# Fitting a minibinder to a Francisella Mrr domain protein

How does a small protein hold a surface that is part oily and part charged? The site on this target, a type IV restriction endonuclease Mrr domain-containing protein from Francisella, combines leucines and isoleucines, an exposed strand edge and several acidic side chains. A binder must cover nonpolar groups while leaving polar ones with partners or water.

Target sequence: MFNDDVTQNERKERLKILIDDLNIDTRVMGTTVDARINIIIDSLKNISKIESNILSSAGYDAFLEKINEFFNKYKSNDSFFSLIREQFEIEDIEKIDSNKLRQLSITPYDILYIVDNQDVKEIAKYFSLSNRGNIRANIIGSFNDATDKLIENYDLLANRDINALSAKGLSLSEAEIGTKFEEATRSMLEQLGLNVDEELRKEINTVKDKVDLIISTSDDDVIIGEMKTYKGGGYSSYSSIARQTKSYVKLCEQHGKNVTQVLVIAPDFTDDFIEHAELDPDINISILEAQGLYEIYQAYKSKKKSKI

Starting binder: DVLEYIVSDSYYDELKELEKELQEKLPDFKIKFIRRSDAKGSSKKSRRRYYFDNFAIILLKAIIKNS

Every structure and outcome here is computed, and none is measured. Each step applies swaps to the best design so far. Residues numbered up to 67 are the binder's, and higher numbers are the target's.

## Step 1: lysine 45 to isoleucine, phenylalanine 52 to leucine, phenylalanine 55 to asparagine

Lys45 forms a salt bridge with the target's Asp268, and Phe52 rests on Leu288 and Ile296. Phe55, in a binder helix, sits in a pocket including Leu194, Ile223 and Leu263. What do these swaps do?

Result: Predicted binding is much weaker. The salt bridge disappears, Leu52 only grazes the target, and Asn55 hydrogen-bonds to Gln261 and the Ile287 backbone instead of filling the pocket. Lost nonpolar packing is a likely cause.

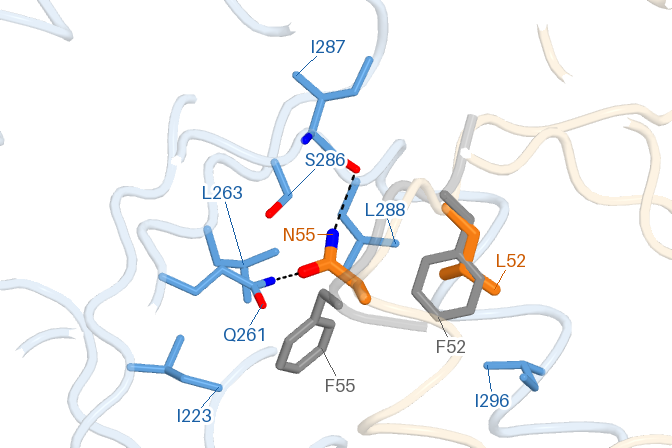
Phenylalanine 55 to asparagine and phenylalanine 52 to leucine near Ile223, Leu263 and Leu288, with old side chains gray, new ones orange and target residues blue. Here and below, any dashes link polar atoms that lie close in one sampled model; a bond that most other predictions lack is treated as absent in the text.

## Step 2: arginine 36 to lysine, arginine 48 to serine

Arg36, in a loop, touches Ile274 and pairs with Glu278, while Arg48 pairs with Glu295. How does the interface respond?

Result: The design scores about level, and neither swap is kept. Lys36 still pairs with Glu278, but Ser48 finds no lasting partner. The Glu295 bridge seems dispensable, perhaps because water competes for it.

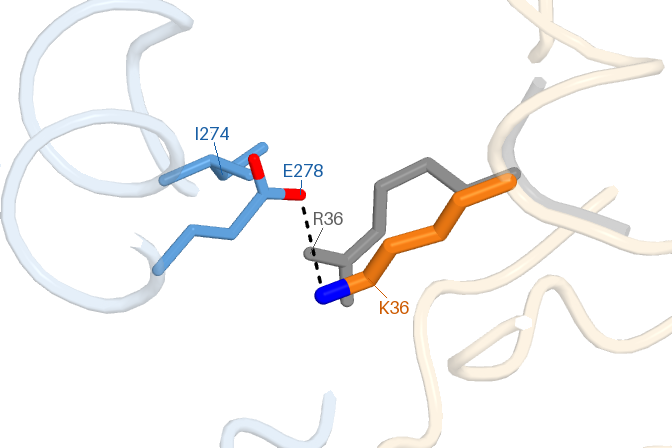
Arginine 36 to lysine beside the target's Ile274 and Glu278.

## Step 3: tyrosine 50 to alanine, phenylalanine 55 to methionine

Tyr50, on the binder's third strand, covers Gln291, Gly292 and Glu295, and Phe55 fills its pocket. What happens with aliphatic replacements?

Result: The modelled interface deteriorates sharply. Ala50 hardly reaches the target, and Met55 retains only Leu263. Both sites lose coverage, so either could be responsible.

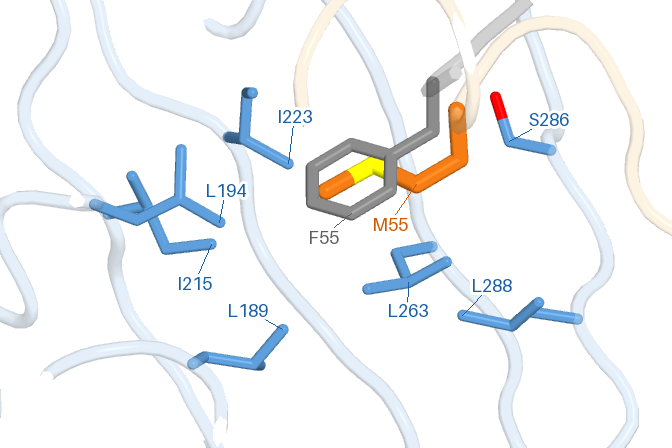
Phenylalanine 55 to methionine among the target's Leu194, Ile223 and Leu263.

## Step 4: isoleucine 58 to leucine, leucine 59 to glutamine, alanine 62 to histidine

Along the binder helix, Ile58 touches Ile223, Leu59 meets Leu192, Leu194 and Ile296, and Ala62 lies against Gly193 and Leu194. How does the altered helix fare?

Result: This is a far poorer predicted binder. Leu58 moves to Leu194 and Thr217, and Gln59 keeps only Leu194. His62 hydrogen-bonds to the Gly193 backbone, but neighbours lose contacts. Polar groups probably suit this oily face badly.

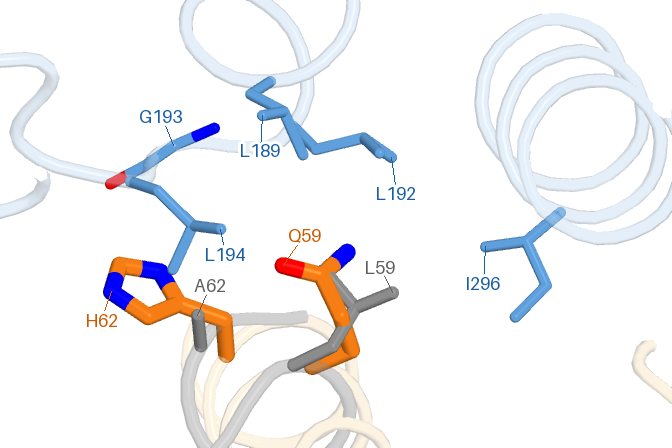
Alanine 62 to histidine and leucine 59 to glutamine near the target's Leu192, Gly193 and Leu194.

## Step 5: leucine 3 to tyrosine, alanine 62 to tyrosine

Leu3, on the first strand, rests on Glu295 and Ile296, and Ala62 faces the target's Gly193 loop. What do two rings bring?

Result: The modelled interaction gets weaker. Tyr3 hydrogen-bonds to Glu295 but leaves Ile296. Tyr62 keeps alanine's partners, yet Asn66 loses backbone hydrogen bonds involving Gln191 and Tyr300. The ring may displace the helix end.

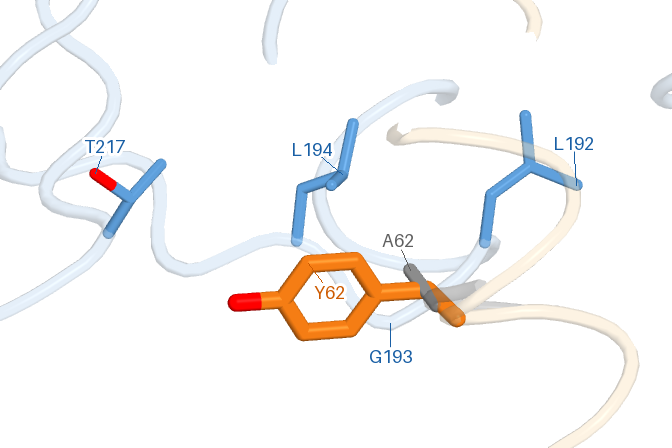
Alanine 62 to tyrosine beside the target's Gly193 and Leu194.

## Step 6: tyrosine 50 to phenylalanine, aspartate 53 to glutamate, phenylalanine 55 to histidine

Tyr50 lies over Gly292, Asp53 touches Ser286 and pairs its backbone with Ile287, and Phe55 occupies the pocket. How do similar-looking side chains perform?

Result: Predicted binding is far weaker, with no reliable placement of the binder and so no contacts to interpret. Histidine's polarity in the pocket is one plausible cause.

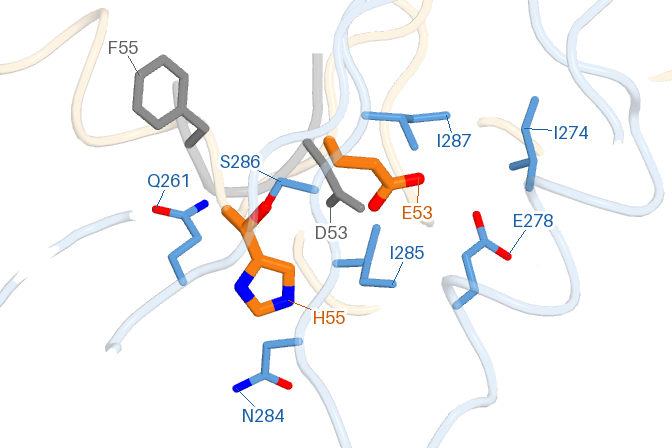
Phenylalanine 55 to histidine and aspartate 53 to glutamate near the target's Gln261, Ser286 and Ile287.

## Step 7: asparagine 54 to arginine, alanine 62 to leucine

Asn54 only brushes Gln261, Asn284 and Ser286, while Ala62 meets Gly193 and Leu194. Does longer reach matter?

Result: Predicted binding is essentially unchanged, and the swaps are dropped. Arg54 hydrogen-bonds to Asn284 and the Ile285 backbone, and Leu62 keeps alanine's partners. Tyr5 and Phe52 leave Ile296, which may offset any gain.

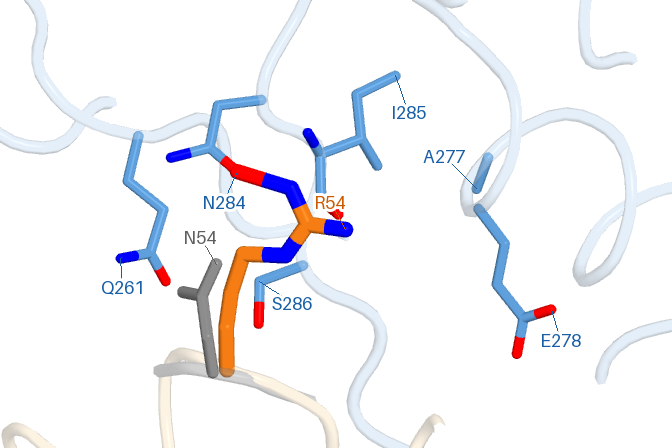
Asparagine 54 to arginine beside the target's Gln261, Asn284 and Ile285.

## Step 8: arginine 49 to tyrosine, phenylalanine 52 to isoleucine

On the third strand, Arg49 scarcely touches Glu289, and Phe52 rests on Leu288 and Ile296. What follows from changing both?

Result: The modelled interface improves, making this the best design so far. Tyr49 takes over Tyr50's place on Gln291, Gly292 and Glu295, while Ile52 meets Ile274 and Ile287. The strand appears to slide by one residue, and strand-friendly isoleucine may suit the new alignment.

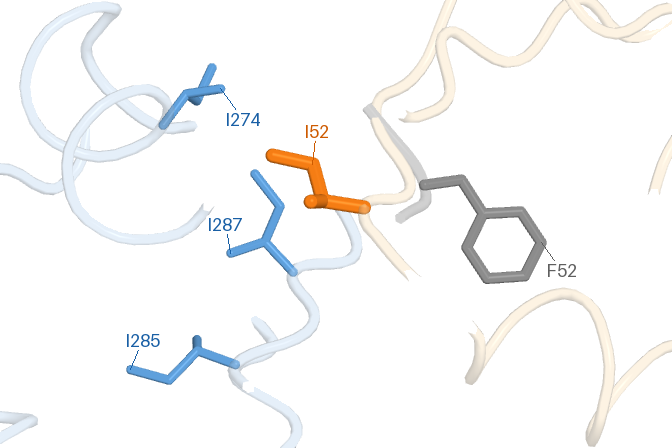
Phenylalanine 52 to isoleucine near the target's Ile274 and Ile287, with the old binder laid onto the new pose.

## Step 9: asparagine 54 to glutamine, phenylalanine 55 to threonine

Asn54 now hydrogen-bonds to Gln261, and Phe55 contacts Leu194, Ile215, Ile223 and Leu263. What is the effect of this pair?

Result: The variant scores below the best design so far. Gln54 loses the hydrogen bond. Thr55 makes its own to Gln261 but packs only against Leu263, and is probably too small for the pocket.

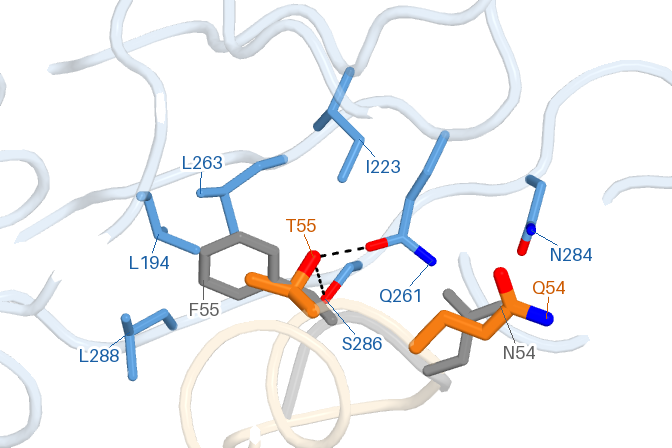
Phenylalanine 55 to threonine and asparagine 54 to glutamine near the target's Ile223, Gln261 and Leu263.

## Step 10: tyrosine 50 to phenylalanine, tyrosine 51 to leucine

Tyr50 now lies on Ile274, Ile287 and Glu289, and Tyr51 on Leu288 and Ile296. What does removing their hydroxyls, and one ring, do?

Result: Predicted binding is stronger, and both swaps are kept. Phe50 touches Ile274 and pairs its backbone with Glu289, while Leu51 stays on Leu288. Better strand pairing may explain the gain. Phe50 also appeared in step 6, but with other swaps and before the apparent slide.

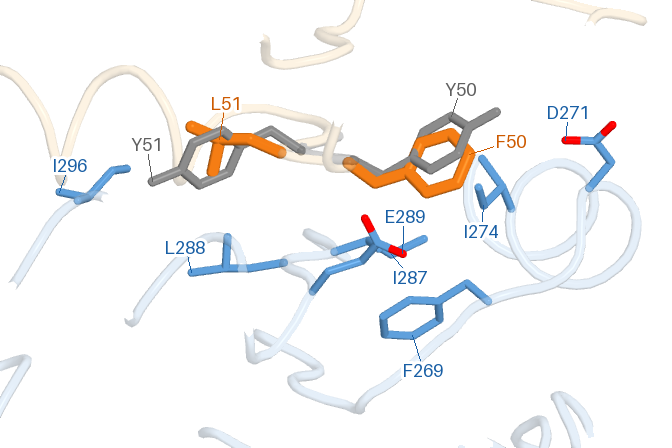
Tyrosine 50 to phenylalanine and tyrosine 51 to leucine near the target's Ile274, Leu288 and Glu289.

## Step 11: phenylalanine 29 to leucine, aspartate 53 to glycine, isoleucine 63 to leucine

Phe29, in a loop, touches Ile296 and Ala299. Asp53 rests on Ser286, and Ile63 on Leu192 and Tyr300. How does this combination compare?

Result: It is a better predicted binder, and all three swaps carry forward. Leu29 meets Ala299 and Lys303, and Leu63 adds Ile296. Gly53 makes little contact, but its flexibility may let Asn54 and Phe55 form their added hydrogen bonds with Gln261 and Ser286. No single swap can be credited.

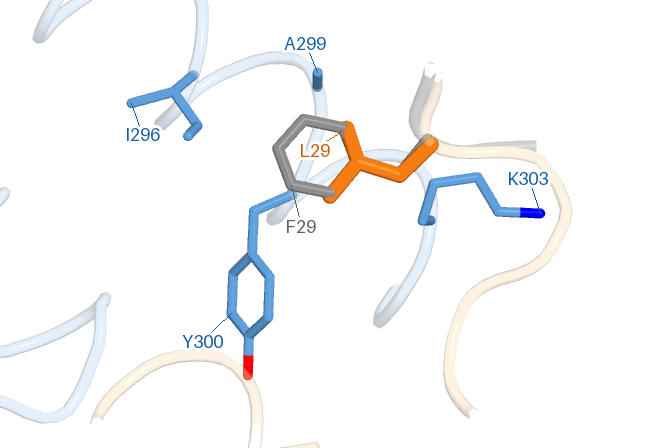
Phenylalanine 29 to leucine beside the target's Ile296, Ala299 and Lys303.

## Step 12: leucine 51 to proline, phenylalanine 55 to serine

Leu51 rests on Leu288, and Phe55 on Leu194, Ile223 and Leu263. Where do these swaps leave the complex?

Result: The modelled interaction gets much weaker, and no dependable pose emerges. Proline probably disrupts the strand, and serine would leave the pocket largely empty.

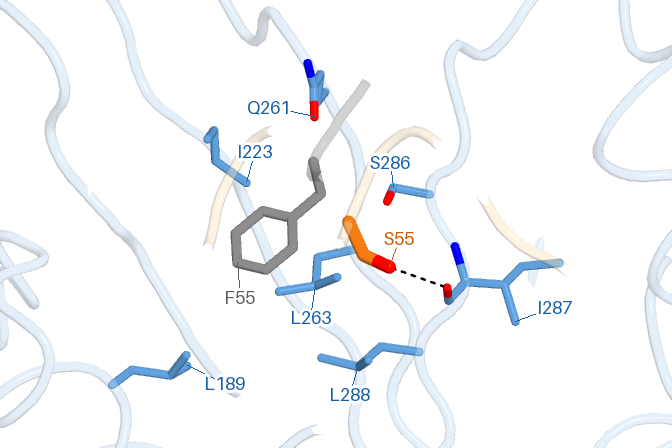
Phenylalanine 55 to serine near the target's Ile223, Leu263 and Leu288.

## Step 13: lysine 44 to histidine, asparagine 54 to threonine

Lys44, in a loop, pairs with Glu289. Asn54 hydrogen-bonds to Gln261 and, through its backbone, to Ser286. Does the prediction shift?

Result: It holds about steady, and neither swap is adopted. His44 has no stable partner, while Thr54 preserves asparagine's bonds and adds Asn284. The salt bridge may be minor, or its loss offset.

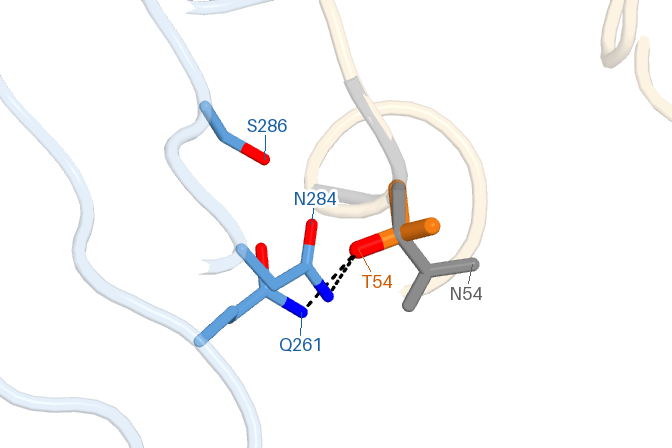
Asparagine 54 to threonine beside the target's Gln261, Asn284 and Ser286.

## Step 14: isoleucine 31 to phenylalanine, arginine 36 to methionine, leucine 63 to methionine

Ile31, on the second strand, touches Ile296. Arg36 pairs with Asp271 and Glu278 and rests on Ile274, while Leu63 meets Leu192, Ile296 and Tyr300. What do these nonpolar replacements do?

Result: Predicted binding is comparable, so the best design so far stands. Phe31 and Met63 keep the old partners, and Met36 keeps Ile274 without the salt bridges. Preserved packing seems sufficient.

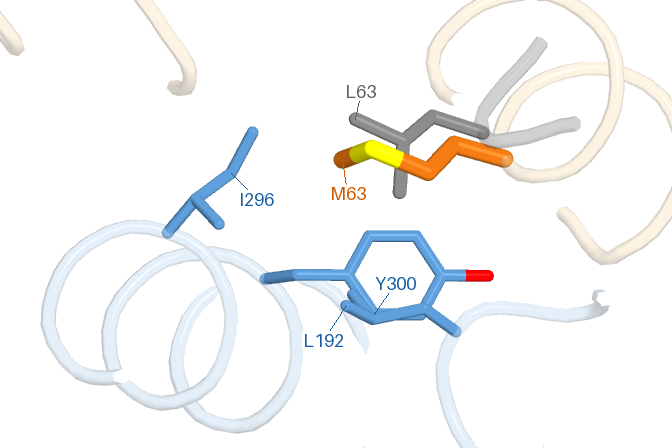
Leucine 63 to methionine among the target's Leu192, Ile296 and Tyr300.

## Step 15: leucine 29 to valine, arginine 36 to tyrosine

Leu29 touches Ala299 and Lys303, and Arg36 spans Asp271, Ile274 and Glu278. How do the altered loops fare?

Result: The design scores about the same and is not kept. Val29 retains leucine's partners, and Tyr36 lies on Ile274 and Glu278. Position 36 again appears to need no charge.

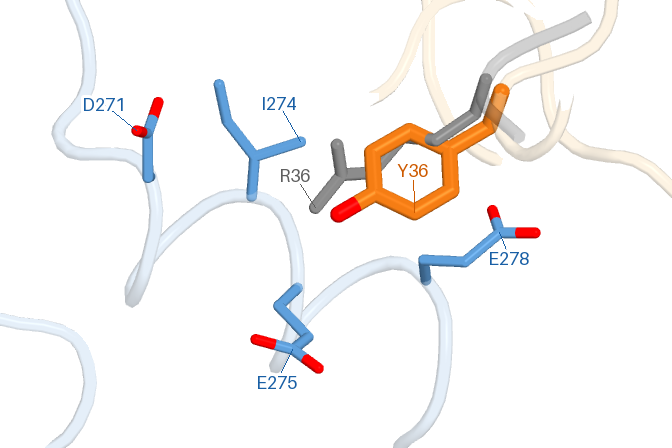
Arginine 36 to tyrosine near the target's Asp271, Ile274 and Glu278.

## The final design

The best design overall comes from step 11 and carries the swaps of steps 8, 10 and 11. Its predicted binding is much stronger than the starting binder's, and its interface is modelled with confidence.

Final binder: DVLEYIVSDSYYDELKELEKELQEKLPDLKIKFIRRSDAKGSSKKSRRYFLIGNFAIILLKALIKNS

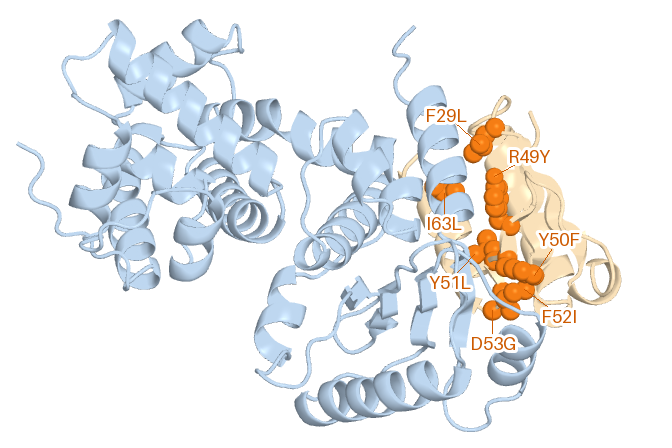
The final complex, with the target pale blue, the binder pale orange and side chains that differ from the start as orange spheres.

## What this target wants

The predictions favor a large nonpolar ring at binder position 55, against the target's Leu194, Ile223 and Leu263. Every design that replaces Phe55 is a poorer predicted binder, although each also carries other swaps.

They also favor a binder strand paired with the target's Ile287 and Glu289, with Tyr49 over Gly292 and nonpolar Phe50, Leu51 and Ile52 covering Ile274, Ile287 and Leu288. Flexible Gly53 and a small hydrogen-bonding residue at 54 suit the turn into the helix. That helix does best with nonpolar side chains at 58, 59 and 63, and alanine or leucine at 62. Aliphatic residues at 29 suit Ala299.

Salt bridges from positions 36, 44 and 48 appear optional. The predictions argue against proline in the pairing strand, polar residues on the oily helix face, rings at 62, and trading pocket packing for a hydrogen bond.